Q: Two sequences to start from. The target is the putative iron-sulfur cluster insertion protein ErpA from Archaea, possibly one domain of it: MIEITDAAASELKQILESEKKSDHGLRIFAAGMGCSGVQYGLTLEKSPKSDDTVLESNGIKIFFNKDLQEDIDEFKIDYIDNDHGKGFIIDNPNARCGSGCGSCG
The binder is a nanobody, numbered sequentially along the chain: QVQLQESGGGLVQAGGSLRLSCAASGSIYRINSMGWYRQAPGKQRELVAVIRGGRANYADSVKGRFTISRDNAKNTVYLQMDSLRPEDTAVYYCNAAVGYRVPLHYWGQGTQVTVSS

Folding the sequences together gives this model.
């Protein structure tokens, strides 16, 4: 089951309020491929698509394509604010080098 | 919050050219990359081109025909589309990825590009 930390949920709620999207949820999607496998992205979306899984965690509605279910089940979404910047992170235990990927530099 | 406004879409004959523009505004705290996706009817939205740190990456279907560039001072990204084909017909969406590690993506409303034979 995907988890959203208190820090991430709080930041998302502030963003939703400031953008006047209180009825929106968080979509997790495959944004591309990198050296370590699928690169995930986040976006705010009002309604799910027909092939989505819909769930709620920590007061945030979450949408993702059903094909991602096994990958996302173990995700933990957190928010960090450190010397390298502010942003969301995903703890993804399934990160691995896919076919055709070498060592990341 | 980031707002994206696309322009430059329209109808063009096959073999022709279009240039899309997308300006980012609002709280553009830390845009890591900007790019273009497209979605044809009945298909999934797909990456067309992305630019990050001056480095451009393209989908194989558009390499050699499309060129992405960015004006950092204006937070504006451009997509020059040459040698257009009917299969390039789609709604083109501007994308901005904001944040560290796992970015939050912002999208424009989309601009229609139609390539007729």
């Amino acid at each position: 089951m995907i988890e959203i930390t208190d820090a991430a949920a709080s930041e998302l709620k502030q963003i939703l309020e400031s953008e006047k999207k209180s009825d929106h949820g968080l979509r997790i999607f495959a944004a591309g491929m990198g050296c370590s496998g699928v690169q995930y992205g986040l976006t705010l979306e009002k309604s799910p698509k027909s092939d989505d899984t819909v769930l709620e965690s920590n007061g945030i509605k979450i949408f993702f394509n059903k094909d991602l279910q096994e990958d996302i089940d173990e995700f933990k979404i957190d928010y960090i604010d450190n010397d390298h910047g502010k942003g969301f992170i995903i703890d993804n235990p399934n990160a691995r080098c896919g076919s055709g990927c070498g060592s990341c530099g | 919050q980031v707002q994206l406004q696309e322009s430059g879409g329209g109808l063009v004959q096959a073999g022709g050219s279009l240039r899309l523009s997308c300006a980012a505004s609002g709280s553009i705290y830390r845009i890591n990359s900007m790019g273009w996706y497209r979605q044809a009817p009945g298909k999934q939205r797909e990456l067309v081109a992305v630019i990050r740190g001056g480095r451009a990456n393209y989908a194989d279907s558009v390499k050699g025909r499309f060129t992405i560039s960015r004006d950092n001072a204006k937070n504006t990204v451009y997509l020059q589309m040459d040698s257009l084909r009917p299969e390039d017909t789609a709604v083109y969406y501007c994308n901005a990825a904001v944040g560290y590690r796992v970015p939050l993506h912002y999208w424009g409303q989309g601009t229609q590009v139609t390539v007729s034979s």
Where do they meet?

A: Mostly on a greasy strand surface of the target, with Phe29, Leu42, Phe88, Ile89 and Ile90, bordered by helix residues Ile15 and Glu19. The binder brings CDR3, residues 101 to 106, helped by framework residues Gln1, Tyr37 and Trp107. The structures are computed, and so is every change in binding, read from a structure prediction model's confidence in each variant's interface; nothing here is measured.

Q: Take G99L first. Gly99 sits early in the binder's CDR3 and has no lasting contact with the target. What does a leucine do?

A: The mutant is expected to reduce affinity, so the starting design remains the baseline. The model does not place Leu99 reliably. Perhaps the bulkier side chain is hard to fit where glycine had none.

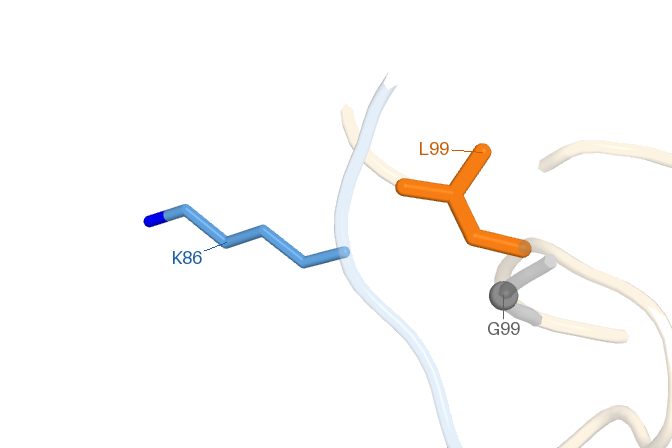
Close-up of G99L, with the old residue in gray, the new one in orange and the target's Lys86 in blue. Each close-up shows one of several predicted models, with close polar atoms joined by dashes; a bond that most other predictions lack is treated as absent in the text.

Q: Next is H105E, late in CDR3. His105 lies against the target's Phe29 and Gly41, and its backbone hydrogen-bonds to Leu42 and Thr43. Does glutamate serve there?

A: It is computed to be strongly unfavorable, and the baseline stands. Glu105 has no reliable placement. A likely reason is that a charged chain replaces an aromatic ring beside Phe29.

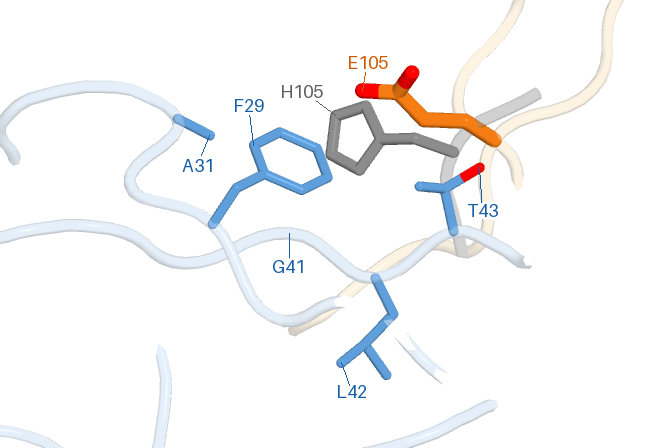
Close-up of H105E beside the target's Phe29, Ala31, Gly41, Leu42 and Thr43.

Q: And P103K? Pro103 is in mid-CDR3, sharing a backbone-to-backbone hydrogen bond with the target's Leu42.

A: This substitution is expected to enhance affinity, and the mutant becomes the new baseline. Lys103 keeps the same backbone bond, so the listed contacts do not explain the gain.

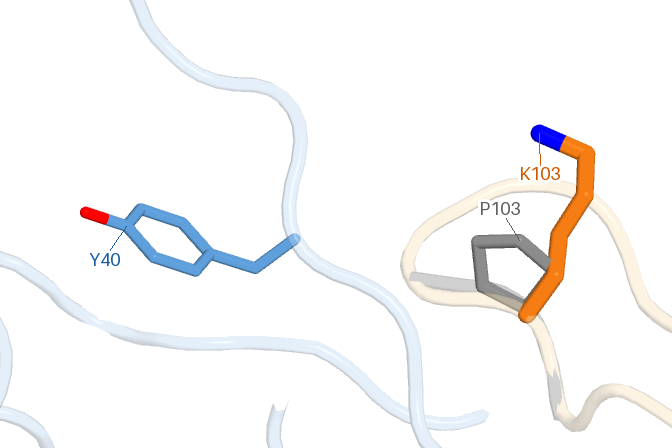
Close-up of P103K near the target's Tyr40.

Q: With Lys103 in place, consider Y106D. Tyr106, at the end of CDR3, both hydrogen-bonds to the target's Glu19 and lies against it.

A: A large loss of affinity is expected, and the baseline is unchanged. Asp106 cannot be placed with confidence. Aspartate is small and carries the same negative charge as Glu19, which probably suits this spot poorly.

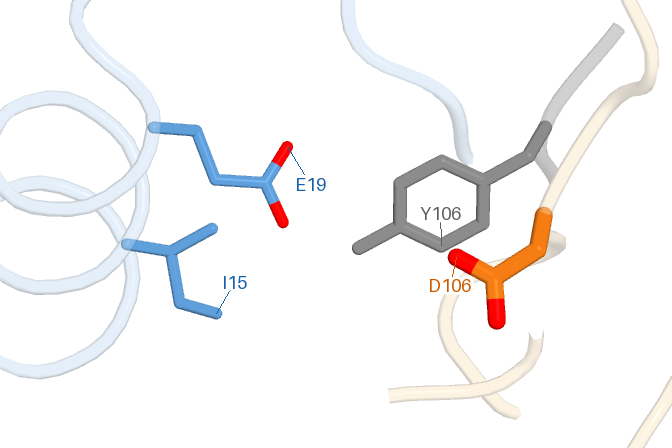
Close-up of Y106D beside the target's Ile15 and Glu19.

Q: What about Y100F? Tyr100 makes only a marginal contact with the target's Lys86.

A: Affinity is expected to stay about the same, and the baseline keeps Tyr100. Phe100 has the same marginal contact. The only thing removed is a hydroxyl, which seems to matter little here.

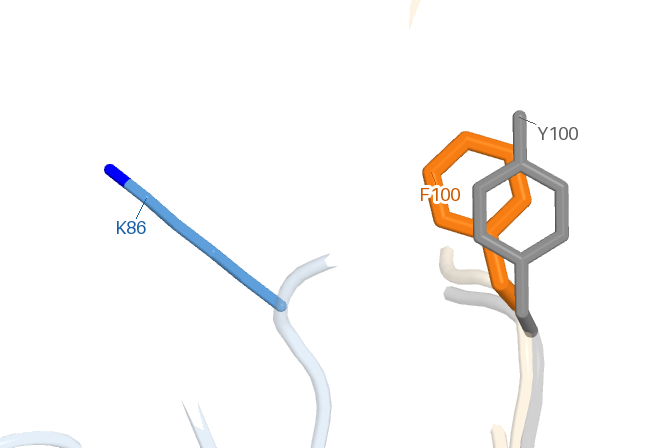
Close-up of Y100F near the target's Lys86.

Q: Back to position 103, now with K103F. The lysine's listed contact is the backbone bond with the target's Leu42. Could an aromatic ring do more?

A: It is computed to be unfavorable, so Lys103 stays. Phe103 retains the backbone bond, and once again the contacts leave the difference unexplained.

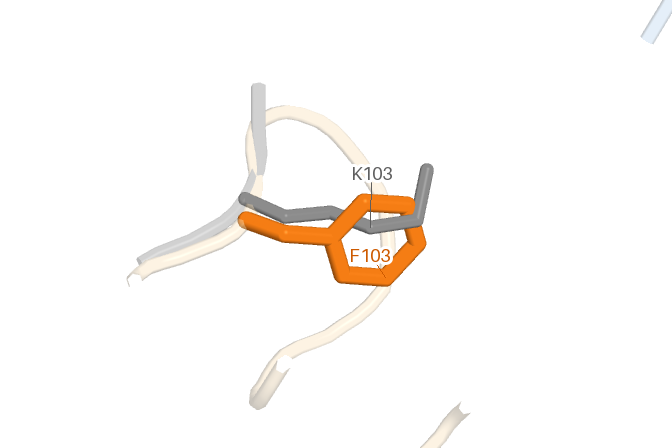
Close-up of K103F, with no target residue near enough to be drawn.

Q: H105R puts a positive charge where glutamate put a negative one. His105 still touches the target's Phe29 and Gly41, with its backbone bonded to Leu42 and Thr43. Does the sign matter?

A: Apparently not: a large drop in affinity is expected here too, and the baseline holds. Arg105 is not placed reliably. Like glutamate, it is charged and lacks the aromatic ring, which may be the shared problem.

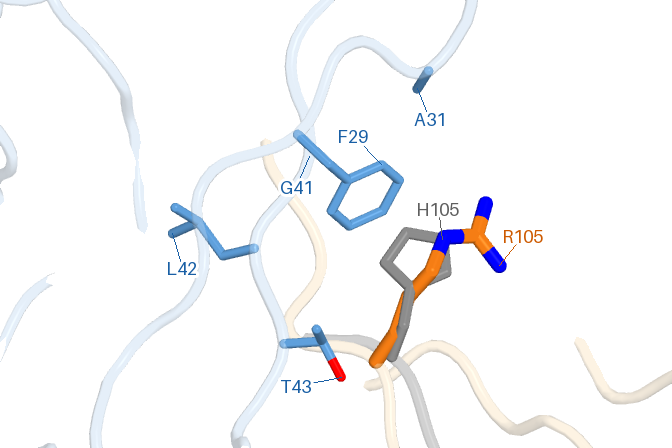
Close-up of H105R beside the target's Phe29, Ala31, Gly41, Leu42 and Thr43.

Q: Then Y106F, which keeps the ring at 106 but drops the hydroxyl. Tyr106 hydrogen-bonds to the target's Glu19 as well as lying against it.

A: Little change in affinity is expected, and the baseline keeps Tyr106. Phe106 still lies against Glu19 but loses the hydrogen bond. Elsewhere, Gln1 and Val2 gain hydrogen bonds to Glu19, while Tyr37 loses its bond to Ala31, His105 its contact with Gly41 and Trp107 its contact with Phe29. Keeping the aromatic ring may be what preserves the predicted binding.

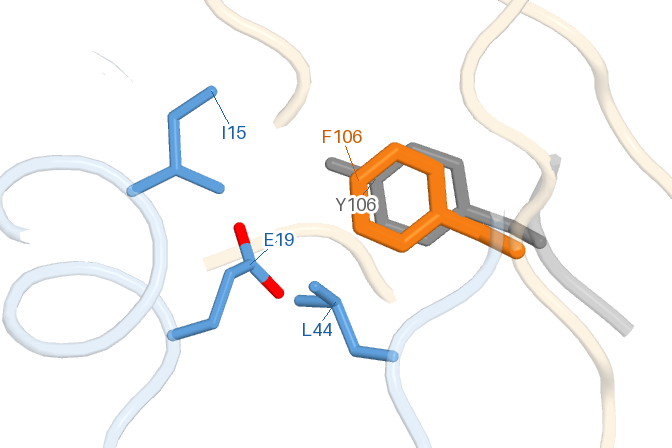
Close-up of Y106F beside the target's Ile15, Glu19 and Leu44.

Q: The same Y106F can be paired with H105S. His105 has its contacts with the target's Phe29, Gly41, Leu42 and Thr43; Tyr106 has those with Glu19. How does the double mutant do?

A: It is computed to be strongly unfavorable, and the baseline remains. Neither new residue has a dependable placement. Since Y106F alone changes little, suspicion falls on H105S: serine is small and has no ring to set against Phe29.

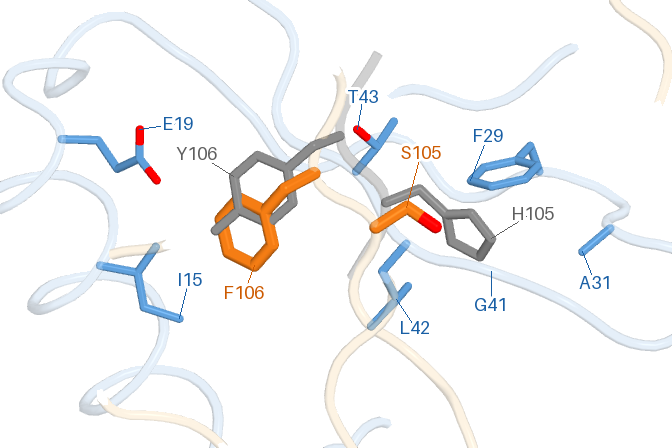
Close-up of H105S and Y106F beside the target's Ile15, Glu19, Phe29, Ala31, Gly41, Leu42 and Thr43.

Q: If charge and small size are problems at 105, H105I avoids both. It replaces the same histidine, with the same contacts to Phe29, Gly41, Leu42 and Thr43 of the target. Is a greasy side chain enough?

A: No. Affinity is expected to fall sharply, and His105 stays in the baseline. Ile105 has no reliable placement. Isoleucine is hydrophobic but not aromatic, so the histidine ring itself may be what counts.

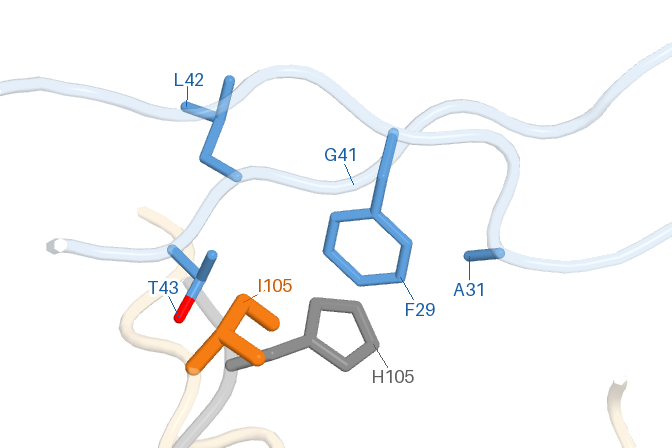
Close-up of H105I, laid onto the earlier design's pose, beside the target's Phe29, Ala31, Gly41, Leu42 and Thr43.

Q: Now L104F. Leu104, in CDR3, nestles among the target's Ile15, Leu42, Thr43 and Leu44. Would a larger hydrophobic residue fill that area better?

A: The substitution is computed to be strongly unfavorable, so the baseline is kept. Phe104 actually touches more, adding Leu12 and Phe88. But Tyr37 loses its bond to Ala31, Tyr106 its bond to Glu19 and Trp107 its contact with Phe29. The ring's extra size may disturb these neighbors.

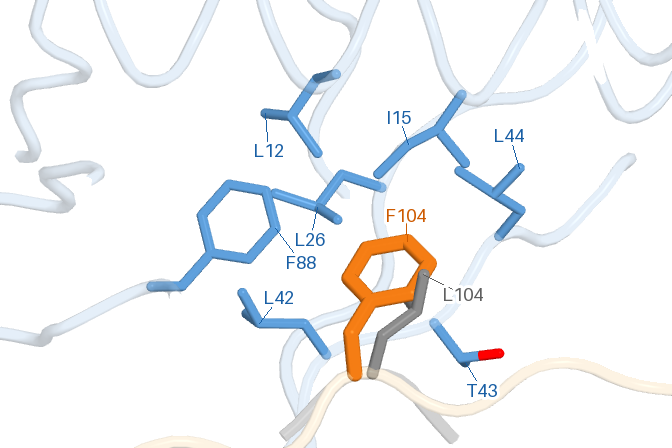
Close-up of L104F beside the target's Leu12, Ile15, Leu26, Leu42, Thr43, Leu44 and Phe88.

Q: L104D goes the other way, putting a charge among those same target residues: Ile15, Leu42, Thr43 and Leu44.

A: Here too a large reduction in affinity is expected, and Leu104 stays. The model finds no trustworthy position for Asp104. A negative charge is a poor match for mostly hydrophobic surroundings.

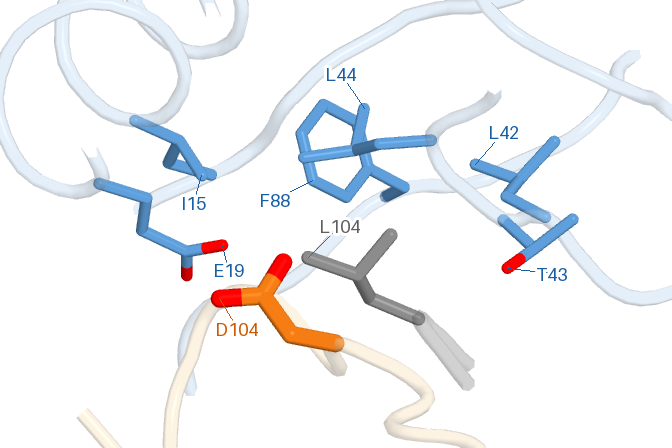
Close-up of L104D, laid onto the earlier design's pose, beside the target's Ile15, Glu19, Leu42, Thr43, Leu44 and Phe88.

Q: R101K is gentler. Arg101, near the middle of CDR3, rests on the target's Ile80 and Ile89.

A: Affinity is expected to be about unchanged, and the baseline keeps arginine. Lys101 still rests on Ile89 but no longer on Ile80. Both side chains are long and positively charged, which may be why they are interchangeable here.

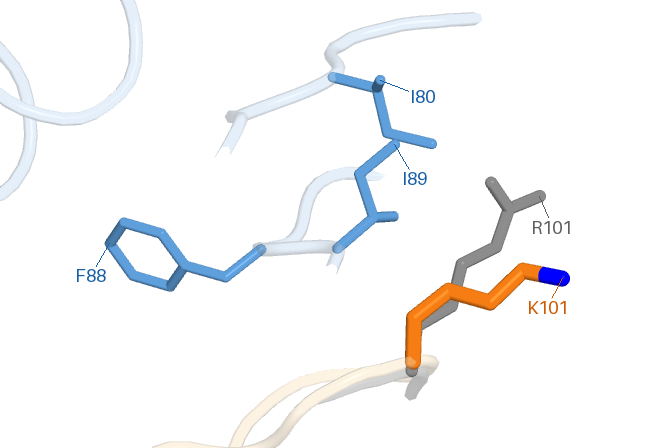
Close-up of R101K beside the target's Ile80, Phe88 and Ile89.

Q: V102G removes a side chain. Val102 lies against the target's Leu42, Phe88, Ile89 and Ile90, and shares a backbone-to-backbone hydrogen bond with Phe88. What follows?

A: The mutant is expected to enhance affinity and becomes the new baseline. Gly102 itself has no lasting contact, but the whole pose shifts. Tyr29 now hydrogen-bonds to the target's Glu11, and Tyr100 rests on Gly85 and forms a backbone-to-backbone bond with Lys86. These contacts may compensate for those lost, though they do not prove the cause.

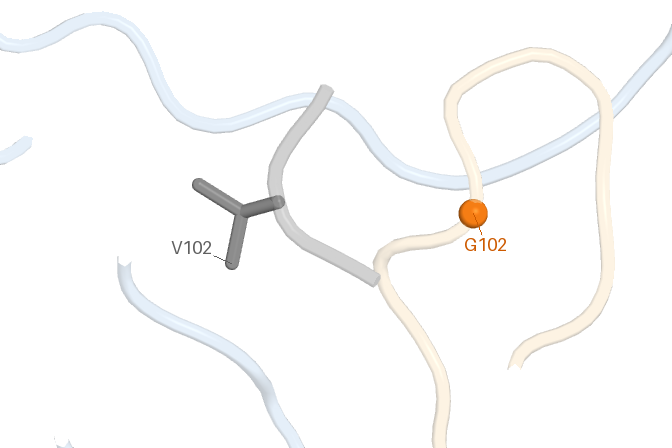
Close-up of V102G, with the old binder laid onto the new pose and no target residue near enough to be drawn.

Q: On that shifted baseline, take K103W with H105M. Lys103 now hydrogen-bonds to the backbone of the target's Tyr40, keeps its backbone bond with Leu42 and rests on Phe88 and Ile90. His105 keeps its contacts with Phe29, Gly41, Leu42 and Thr43.

A: The pair is computed to be strongly unfavorable, and the baseline stands. Neither Trp103 nor Met105 is placed reliably. Each substitution removes a side chain that fits, and nothing here separates their effects.

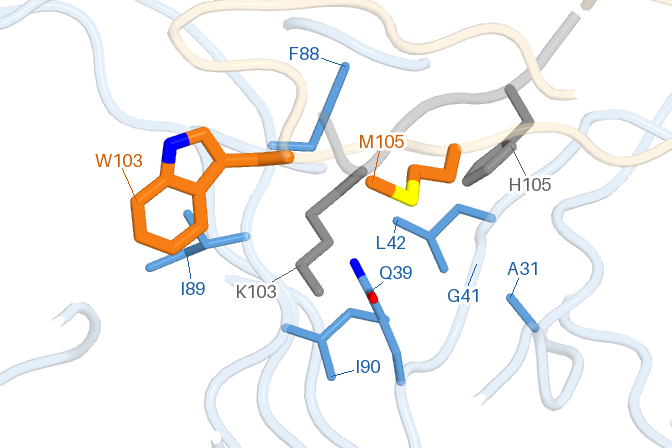
Close-up of K103W and H105M beside the target's Ala31, Gln39, Gly41, Leu42, Phe88, Ile89 and Ile90.

Q: And L104T? In this pose Leu104 lies against the target's Leu42 and Phe88.

A: A severe loss of affinity is expected, so leucine stays. Thr104 has no dependable placement. It is smaller and more polar than leucine, probably a weaker partner for two hydrophobic residues.

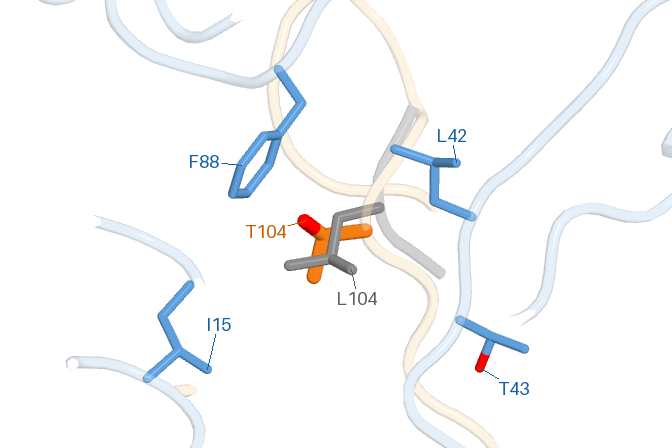
Close-up of L104T, laid onto the earlier design's pose, beside the target's Ile15, Leu42, Thr43 and Phe88.

Q: Y100F returns, this time with V98L. Val98, at the start of CDR3, has no lasting target contact. Tyr100 now rests on the target's Ile80, Gly85 and Lys86, with a backbone-to-backbone bond to Lys86.

A: Together they are expected to enhance affinity, and the double mutant is the new baseline. Phe100 keeps those contacts and adds Gly87 and Ile89, while Leu98 still touches nothing lasting. Gln1 loses its contact with Glu19, and Tyr29 its bond to Glu11. The less polar ring may suit Ile80 and Ile89, but the two effects cannot be separated.

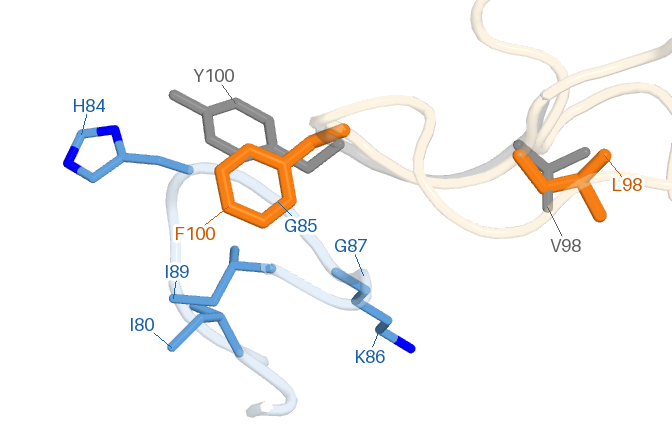
Close-up of Y100F and V98L beside the target's Ile80, His84, Gly85, Lys86, Gly87 and Ile89.

Q: Y106E tests a longer acid at 106, where Tyr106 still bonds to the target's Glu19 and lies against it.

A: It is computed to be unfavorable, and the baseline keeps tyrosine. Glu106 ends up close to Glu19, and two negative charges should repel. Tyr29 gains a bond to Glu11 and a contact with Ile15, evidently not enough to compensate.

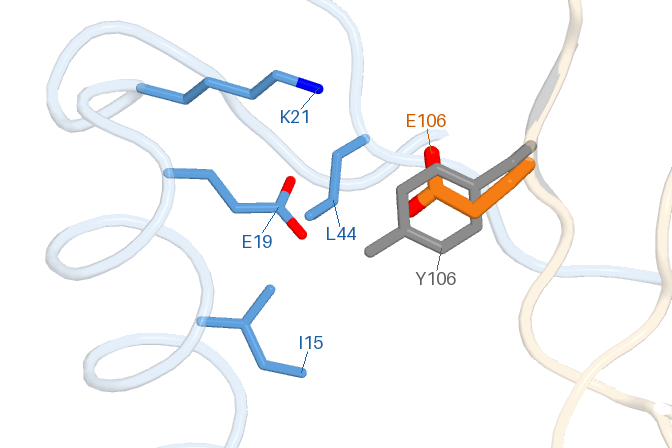
Close-up of Y106E beside the target's Ile15, Glu19, Lys21 and Leu44.

Q: Last, G99R. Gly99 now just grazes the target's Lys86 and Gly87.

A: Affinity is expected to drop sharply, and the baseline is not replaced. Arg99 finds no lasting contact and the pose shifts. Arg101 gains a salt bridge with Glu19 and a contact with Ile15, and Phe100 a backbone bond to Tyr79. But Phe100 loses Ile80 and Gly85, and Gln1 its backbone bond to Glu19. Bulk at 99 may be the trouble, as with leucine, and arginine also brings positive charge near Lys86.

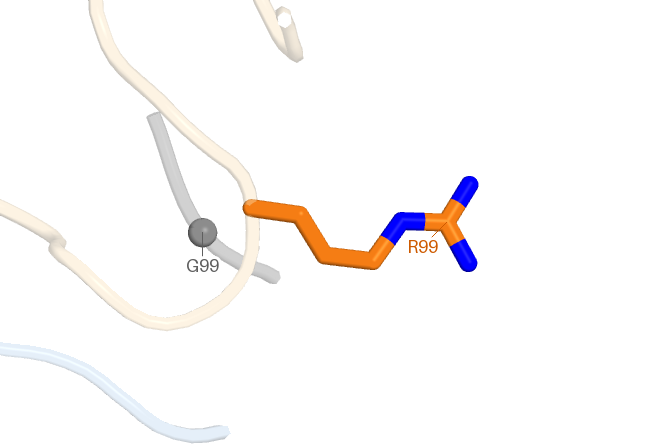
Close-up of G99R, with the old binder laid onto the new pose and no target residue near enough to be drawn.

Q: So which design finishes best?

A: The baseline carrying V98L, Y100F, V102G and P103K, predicted to bind far better than the start: QVQLQESGGGLVQAGGSLRLSCAASGSIYRINSMGWYRQAPGKQRELVAVIRGGRANYADSVKGRFTISRDNAKNTVYLQMDSLRPEDTAVYYCNAALGFRGKLHYWGQGTQVTVSS

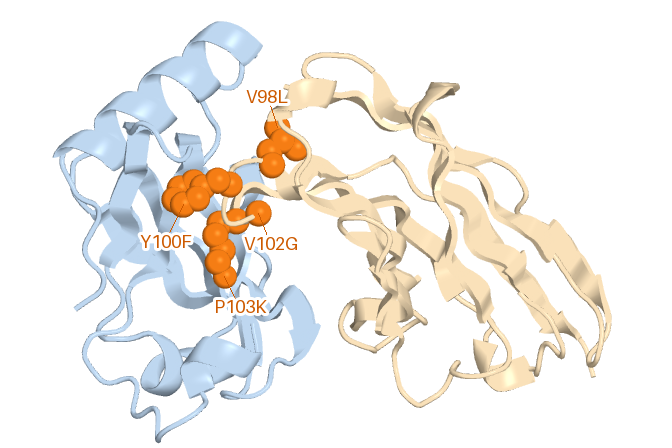
The whole final complex, with the target in pale blue, the binder in pale orange and the side chains that differ from the start as orange spheres.

Q: What does this target want from a binder?

A: The predictions favor a CDR3 that meets the greasy strands with well-matched side chains. At 104 that means leucine: phenylalanine, aspartate and threonine all fare much worse. At 105 it means histidine, as no replacement holds up, though serine and methionine were tried only in pairs. Position 106, facing Glu19, wants an aromatic ring, tyrosine or phenylalanine, and not an acid.

Lysine is favored at 103 over proline and phenylalanine, for reasons the contacts leave open. Position 101 accepts arginine or lysine. Glycine is favored at 102, apparently through a changed pose, and also at 99, where both larger residues do worse. Phenylalanine at 100 fits beside Ile80 and Ile89, but its benefit appears only alongside V98L, so that lesson stays tentative. What to avoid is charge among the hydrophobic residues, acids near Glu19, and the assumption that more contacts mean stronger predicted binding: L104F gains contacts at its own position and still loses.